Designing a nanobody against thiosulfate sulfurtransferase

The target, thiosulfate sulfurtransferase from Robiginitomaculum sp.: MLCLQFRHDMKSRHVNVYEAQELLKTTPDMVVLDLRTADEFEMFYIVDAVNLDCESEFFERRINQLDRDVPYLIHCHSGGRSIKVLELFKEHGFKNITHMDGGLREWMHTELPLISNWSI

The starting nanobody, numbered sequentially like the target: EVQLVESGGGLVQAGGSLGLSCSASGLTVRNYFMGWYRQAPGKQREFVARISTSGLIRYADTVKGRFTISRDNAKNTVYLQMNSLKPEDTAVYYCSSLSRTADQYWGQGTLVTVSS

The predicted pose of the binder on its target:
Amino acid sequence: MLCLQFRHDMKSRHVNVYEAQELLKTTPDMVVLDLRTADEFEMFYIVDAVNLDCESEFFERRINQLDRDVPYLIHCHSGGRSIKVLELFKEHGFKNITHMDGGLREWMHTELPLISNWSI
Amino acid sequence: EVQLVESGGGLVQAGGSLGLSCSASGLTVRNYFMGWYRQAPGKQREFVARISTSGLIRYADTVKGRFTISRDNAKNTVYLQMNSLKPEDTAVYYCSSLSRTADQYWGQGTLVTVSS
């Protein structure tokens, strides 16, 4: 039972960029949590993303202030940073965390919506 | 320093209408994701509606077509117009705000009771 529960949870918590787009359409309260640095975020970001740098020394304190019942879609640039903190979210009682594999890098290779503040 | 104050709750008969207000101080509603959540007795809090900083509006499937969220930036107030009310809409309704940097705030709630 525990192994089946664990495998199901792991499978349901990872999506590619197209699955993420569909999930955002069907989950109206989902919040996109961009775990890159503030400088990276200012250049490009997914529409309505919220930025919280997962390499900040304040990261764990900051996630403790977030609502545990809200579904979050987490990502970074390529997935490397965001995958490292996935277990931290689970340990802090977050009930609905989905990781977007491939991050913003894969998103940028699509025609999906993106905000750009950089002209060069 | 941030305060969200809900008002407009009360008793209403099924099929009726009620408008809720959320007056904000210490933040500018235009710059925040503003939303409504509700919690019925013995149940988990559930999403109702949200208006994003870009102006994108989202509703829970259970209220879509009956409820309307809106924002008055001049009054720094967010509204929830509730029409065609059902007994299942009975709950404490909470205003919420979320900044682009994940600062989250909640109001104290206003009770809505829908009688049959």

Every structure and every change in binding described here is predicted, and none has been measured.

1. What does L56R/R100Q/Q104S do to the starting nanobody? The modelled interaction gets stronger. In CDR2, Leu56 only grazes the target's Asp48, whereas Arg56 forms a salt bridge with it and rests against Val47. In CDR3, Gln100 keeps the arginine's hydrogen bond to the target's Tyr45 and its backbone pairing with Asn51, and adds contact with Phe41. Ser104 gives up a hydrogen bond to the backbone of the target's Asp67. The mutations share the credit, and this candidate becomes the running best.

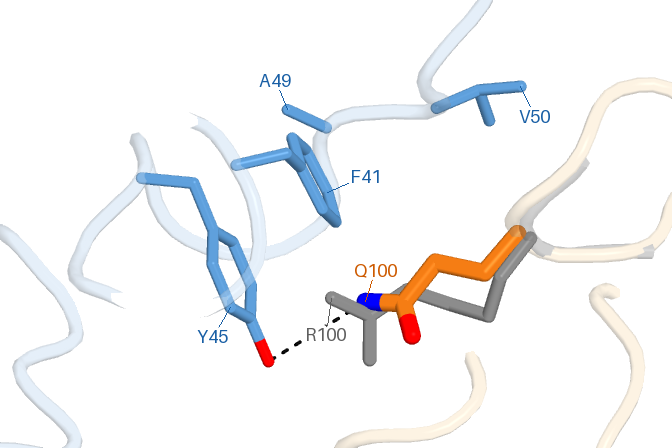
R100Q beside the target's Phe41, Tyr45, Ala49 and Val50, with the old side chain in gray, the new one in orange and target residues in blue. These views use one predicted model apiece and draw its polar contacts as dashes; the description keeps to bonds found in a majority of the models.

2. How does the running best respond to L98Q in CDR3? The mutation is computed to be strongly unfavorable, and the nanobody can no longer be placed reliably on the target. Leu98 lies against Val31 and Val50, both on target strands. Glutamine is similar in size, but its polar amide probably finds no hydrogen-bond partner among these hydrocarbon side chains. Leu98 stays.

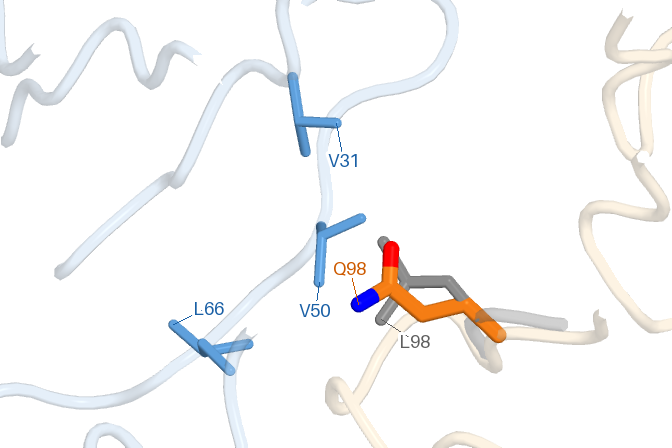
L98Q with the target's Val31, Val50 and Leu66.

3. What about S99M/Q100I/T101F, three neighbors in CDR3? This candidate is expected to be a much weaker binder, with no dependable model of the complex. In the running best, Ser99 brushes the target's Val50, Gln100 hydrogen-bonds to Tyr45, and the backbone of Thr101 bonds to Arg62. Isoleucine has no polar group to offer Tyr45, and the bulkier methionine and phenylalanine may crowd the loop. Any of them could be responsible, and none is kept.

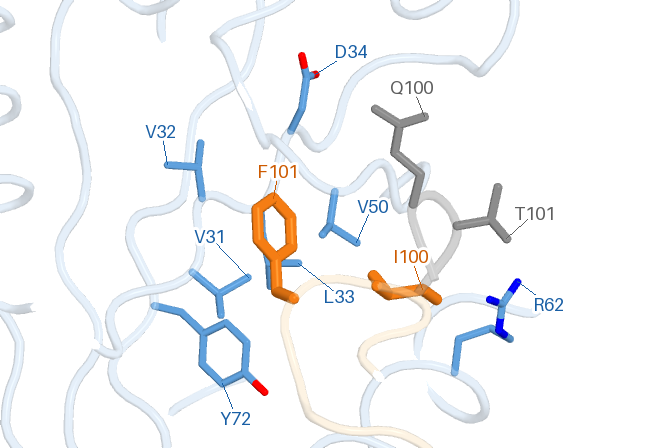
Q100I and T101F laid onto the earlier design's pose, near the target's Val31, Asp34, Val50, Arg62 and Tyr72.

4. Where does F33T/M34V in CDR1 lead? To a stronger modelled interaction, so both mutations join the running best. Phe33 sits against the target's Asp48 and Val50, while Thr33 makes no lasting contact, and position 34 stays clear of the target before and after. The contacts do not explain the gain, though they do suggest that the aromatic ring is dispensable.

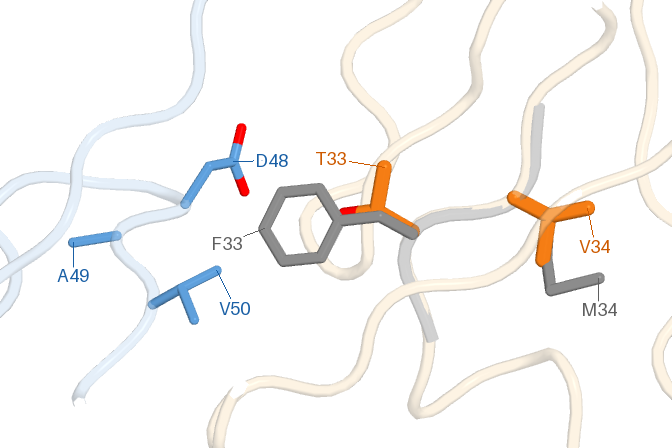
F33T and M34V with the target's Asp48, Ala49 and Val50.

5. How does S52K/Q100I fare? It is computed to be highly unfavorable, and its binding position is uncertain. Ser52 in CDR2 nestles against the target's Asp48 and hydrogen-bonds to it. Lysine offers a complementary charge but may be too long for that spot. Ile100 again removes the side chain that bonds to the target's Tyr45, so the two effects cannot be separated. The candidate is dropped.

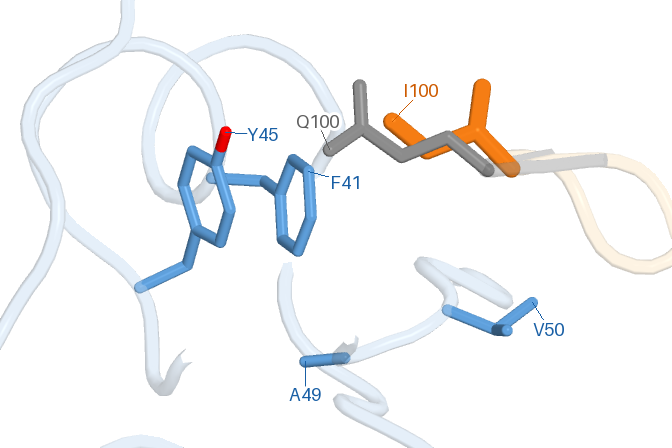
Q100I with the target's Phe41, Tyr45, Ala49 and Val50.

6. What happens with R50Q alone, in CDR2? The modelled interaction gets far weaker, with no trustworthy placement. Arg50 hydrogen-bonds to the backbone of the target's Pro28 and Met30 and leans on Asp29. Glutamine is shorter and neutral yet still polar, so it may need hydrogen-bond partners that it cannot reach. The running best is unchanged.

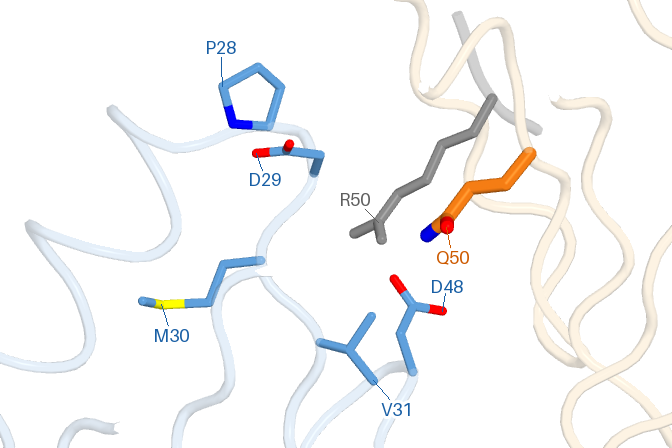
R50Q beside the target's Pro28, Asp29, Met30, Val31 and Asp48.

7. And R56G, also in CDR2? Predicted binding stays about the same. Glycine gives up the salt bridge with the target's Asp48 and the contact with Val47, and the nanobody's Ser54 loses its backbone hydrogen bond to Asp48. That salt bridge seems to be worth less than it looks, perhaps because water competes for the charges. With nothing gained, Arg56 remains.

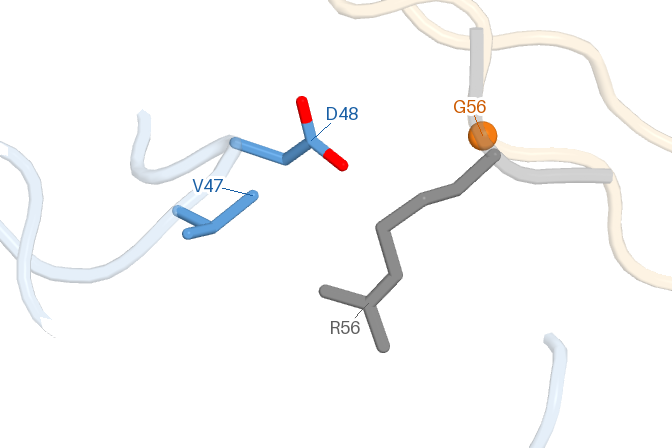
R56G with the target's Val47 and Asp48.

8. What is the effect of S54G/D103G? The pair is computed to be very unfavorable, leaving the complex poorly defined. Ser54 in CDR2 hydrogen-bonds to the target's Asp48 through both side chain and backbone, and Asp103 in CDR3 forms a salt bridge with Arg62 on a target helix. Glycine removes both side chains and may also loosen the loops. Either loss could matter, and both original residues stay.

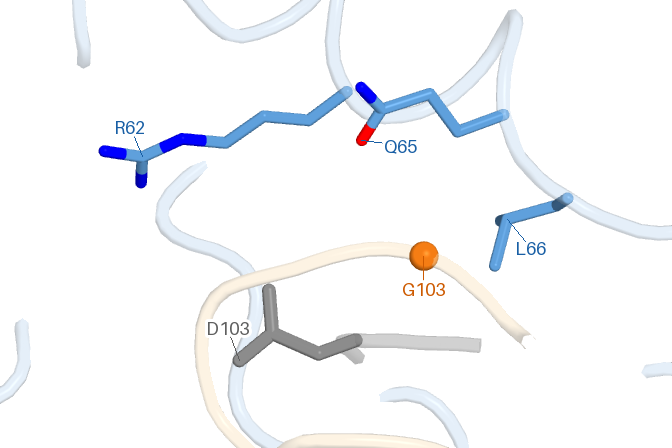
D103G near the target's Arg62, Gln65 and Leu66.

9. How does L98I compare with the running best? It is expected to be a stronger binder, and it is carried forward. Ile98 holds on to the target's Val50 but lets go of Val31, while Trp106 in the nanobody's framework regains the contact with the target's Asp67 that it has in the starting design. Unlike glutamine, isoleucine keeps this spot hydrophobic, and its branching near the backbone may seat CDR3 better.

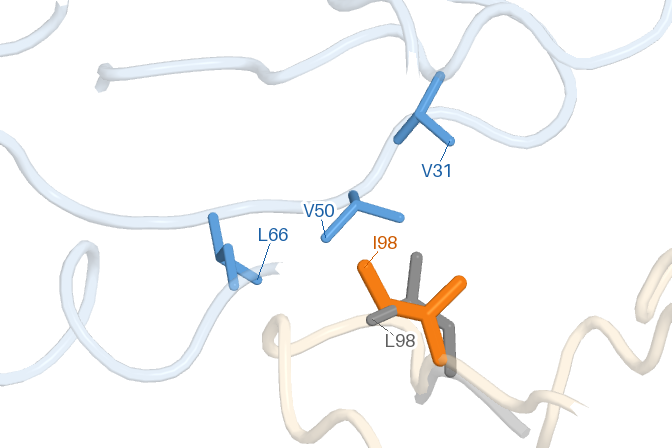
L98I with the target's Val31, Val50 and Leu66.

10. What comes of R56A/A102N? The modelled interaction weakens sharply, and no convincing complex emerges. Ala56 cannot form the salt bridge with the target's Asp48, but glycine has already shown that loss to be tolerable. Suspicion therefore falls on CDR3, where Ala102 fits against the target's Leu52 and asparagine would bring extra bulk and polarity to a hydrophobic contact. Neither mutation is kept.

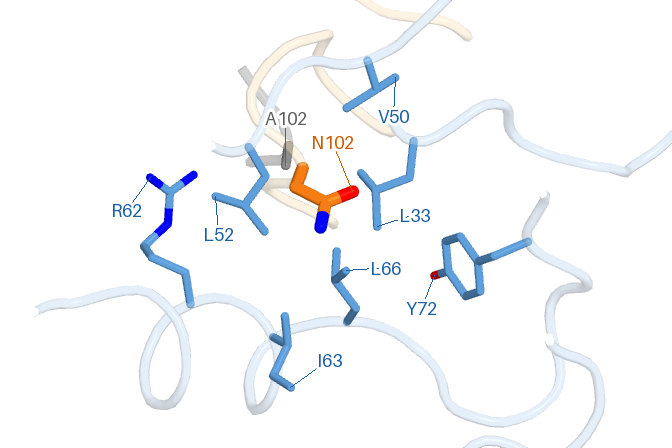
A102N laid onto the earlier design's pose, among the target's Leu33, Val50, Leu52, Arg62 and Leu66.

11. What does R50M/T53I do in CDR2? It is computed to be favorable and becomes the running best. Met50 gives up the arginine's hydrogen bonds to the backbone of the target's Pro28 and Met30 and only skims Pro28. Position 53 stays at the fringe of the target's Asp48. Meanwhile, Tyr37 in the nanobody's framework gains a hydrogen bond to the target's Asp29. Methionine, unlike glutamine, needs no polar partner and may let that bond form, although Ile53 could also contribute.

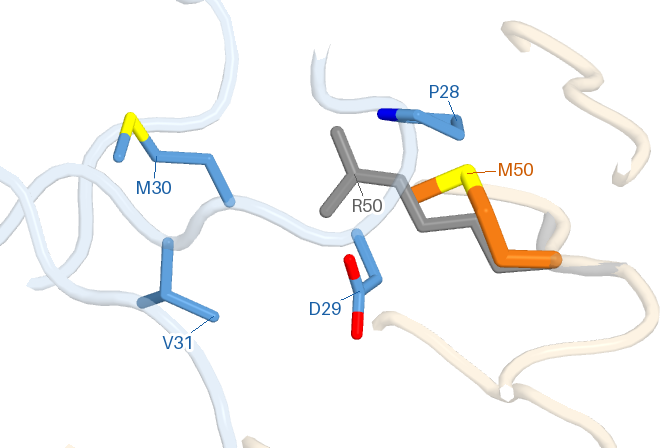
R50M beside the target's Pro28, Asp29, Met30 and Val31.

12. How does S52Y/A102Q turn out? This candidate is expected to bind far more weakly, and its position on the target is unresolved. Both mutations enlarge a small residue that is already in contact: Ser52 with the target's Asp48, and Ala102 with Leu52. Tyrosine retains a hydroxyl but carries it much farther from the backbone. Crowding at either site is plausible, and the candidate is set aside.

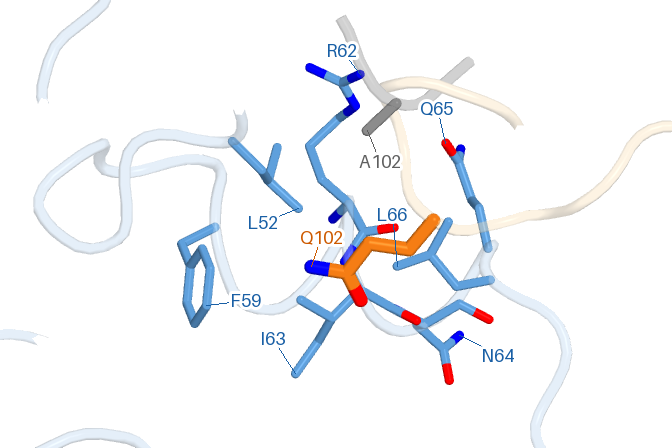
A102Q laid onto the earlier design's pose, near the target's Leu52, Phe59, Arg62, Ile63 and Leu66.

13. And R56K/A102L? The modelled interaction is much weaker, again without a reliable placement. Lysine preserves the positive charge facing the target's Asp48, at a position that tolerates even glycine, so Leu102 is the likelier cause. Its chemistry suits the target's Leu52, which suggests that size is the difficulty at position 102. The running best stands.

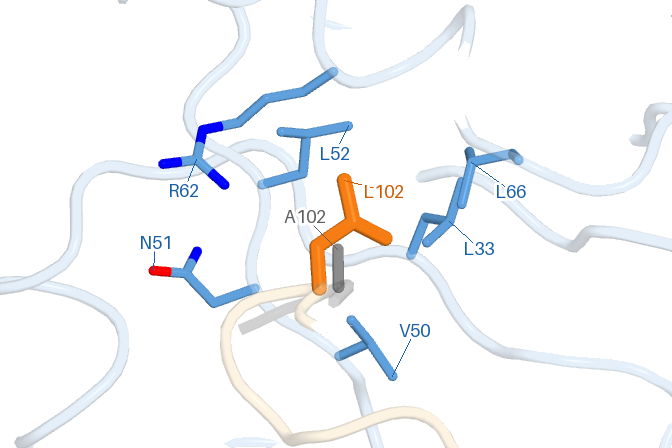
A102L with the target's Leu33, Val50, Asn51, Leu52, Arg62 and Leu66.

14. What follows from Y59N/I98M? The pair is computed to be strongly unfavorable and is discarded. Met98 touches the target's Val31 as well as Val50, and Asn59 in CDR2 grazes Pro28 just as tyrosine does. The losses appear elsewhere: the nanobody's Tyr37 parts from the target's Asp29, and its Arg58 loses a hydrogen bond to the backbone of Leu24. Either mutation may shift how the nanobody sits, at a cost that the added hydrophobic contact does not repay.

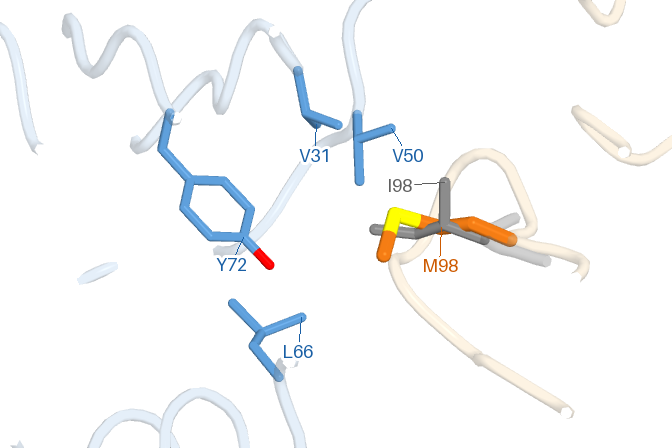
I98M with the target's Val31, Val50, Leu66 and Tyr72.

15. What about A102F/D103Y in CDR3? A far weaker binder is expected, with no settled model of the complex. Phenylalanine puts a large ring where alanine meets the target's Leu52, and tyrosine removes the negative charge that pairs with Arg62. Crowding and the lost salt bridge could both play a part, so Ala102 and Asp103 remain.

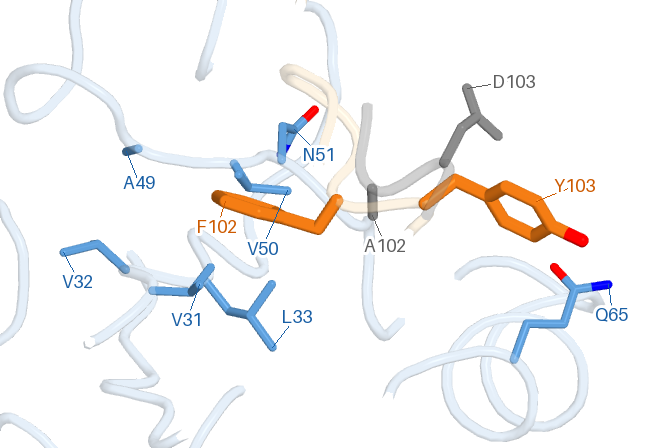
A102F and D103Y laid onto the earlier design's pose, near the target's Val31, Leu33, Val50, Asn51 and Gln65.

16. What does S99L do on its own? The modelled interaction becomes far weaker, and the placement is uncertain. Ser99 makes only glancing contact with the target's Val50, so there is little direct interaction to lose. More likely, leucine does not fit, or the serine helps CDR3 hold its shape. Ser99 stays.

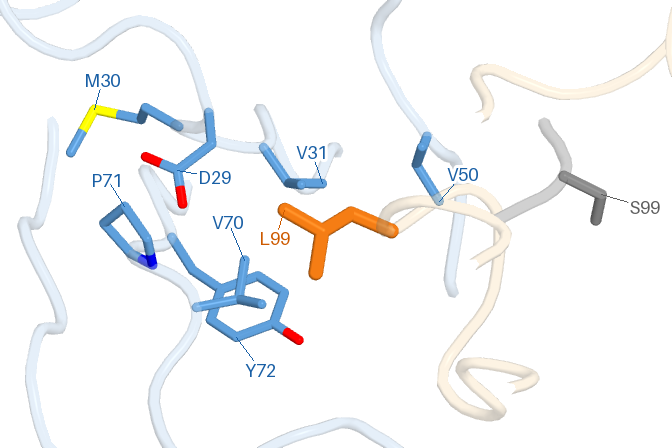
S99L laid onto the earlier design's pose, near the target's Asp29, Val31, Val50, Val70 and Tyr72.

17. How does S99R/A102V compare? It is computed to be highly unfavorable, yields no credible complex and is not kept. Arginine brings length and charge to the spot beside the target's Val50, while valine modestly enlarges the side chain against Leu52. Since leucine at position 99 is costly by itself, arginine could account for the whole result, which leaves the effect of Val102 open.

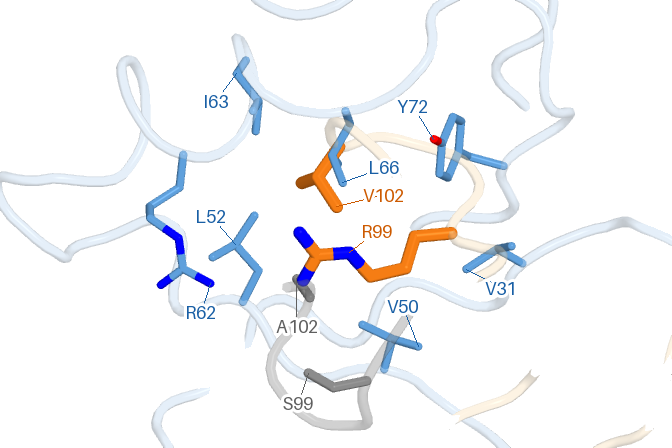
S99R and A102V laid onto the earlier design's pose, among the target's Val31, Val50, Leu52, Arg62 and Leu66.

18. What happens with M50V/R58F in CDR2? The modelled interaction gets much weaker, with no firm placement, and the running best holds. Arg58 hydrogen-bonds to the backbone of Leu24 and Lys25 on a target helix and lies against Pro28. Phenylalanine cannot donate those bonds, which is a plausible cause. Met50 only skims the target's Pro28, but the shorter, branched valine may also fit poorly.

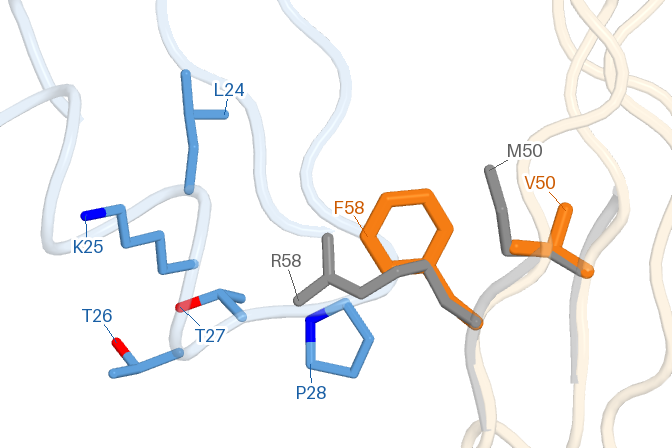
R58F and M50V laid onto the earlier design's pose, beside the target's Leu24, Lys25, Thr26, Thr27 and Pro28.

The best design overall is candidate 11, which carries F33T/M34V/R50M/T53I/L56R/L98I/R100Q/Q104S. It has a confidently modelled interface and is expected to be a much stronger binder than the starting nanobody.

Its sequence: EVQLVESGGGLVQAGGSLGLSCSASGLTVRNYTVGWYRQAPGKQREFVAMISISGRIRYADTVKGRFTISRDNAKNTVYLQMNSLKPEDTAVYYCSSISQTADSYWGQGTLVTVSS

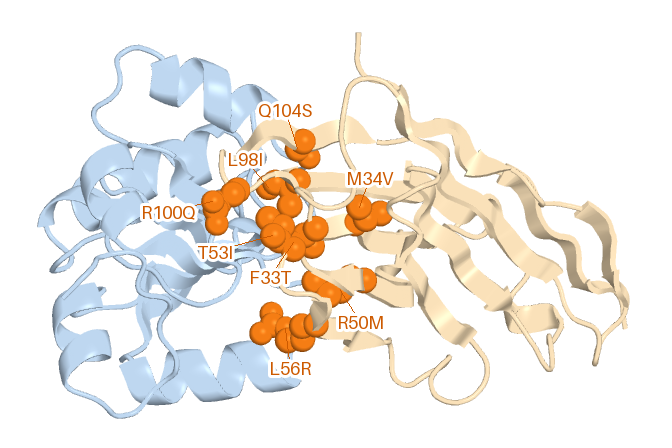
The final complex, with the target in pale blue, the nanobody in pale orange and side chains that differ from the start as orange spheres.

So what does this target want from a binder? Along its Val50 to Leu52 strand, the predictions favor a close-fitting CDR3. That means a hydrophobic residue at 98, with isoleucine the best of those tried, and small ones at Ser99 and Ala102. Gln100 reaches the target's Phe41 and Tyr45 and pairs with the backbone of Asn51, while the Thr101 backbone and the Asp103 charge engage Arg62.

Around the target's Asp48, the models favor short hydrogen-bonding side chains at Ser52 and Ser54, with the Arg56 salt bridge apparently optional. The target's Leu24 to Asp29 stretch takes hydrogen bonds from Arg58 and Tyr37, and methionine at 50 suits this arrangement when paired with Ile53. In the framework, Phe47 covers the target's Pro28 and Asp29, and Arg45 and Trp106 meet Asp67, though none of these three is varied here.

The predictions argue against glutamine at 50 or 98 and leucine at 99, each costly on its own. They also discourage larger residues at 52 and 102, and removing the polar side chains at 54, 58, 100 and 103, although that evidence comes from combined mutations and is less certain.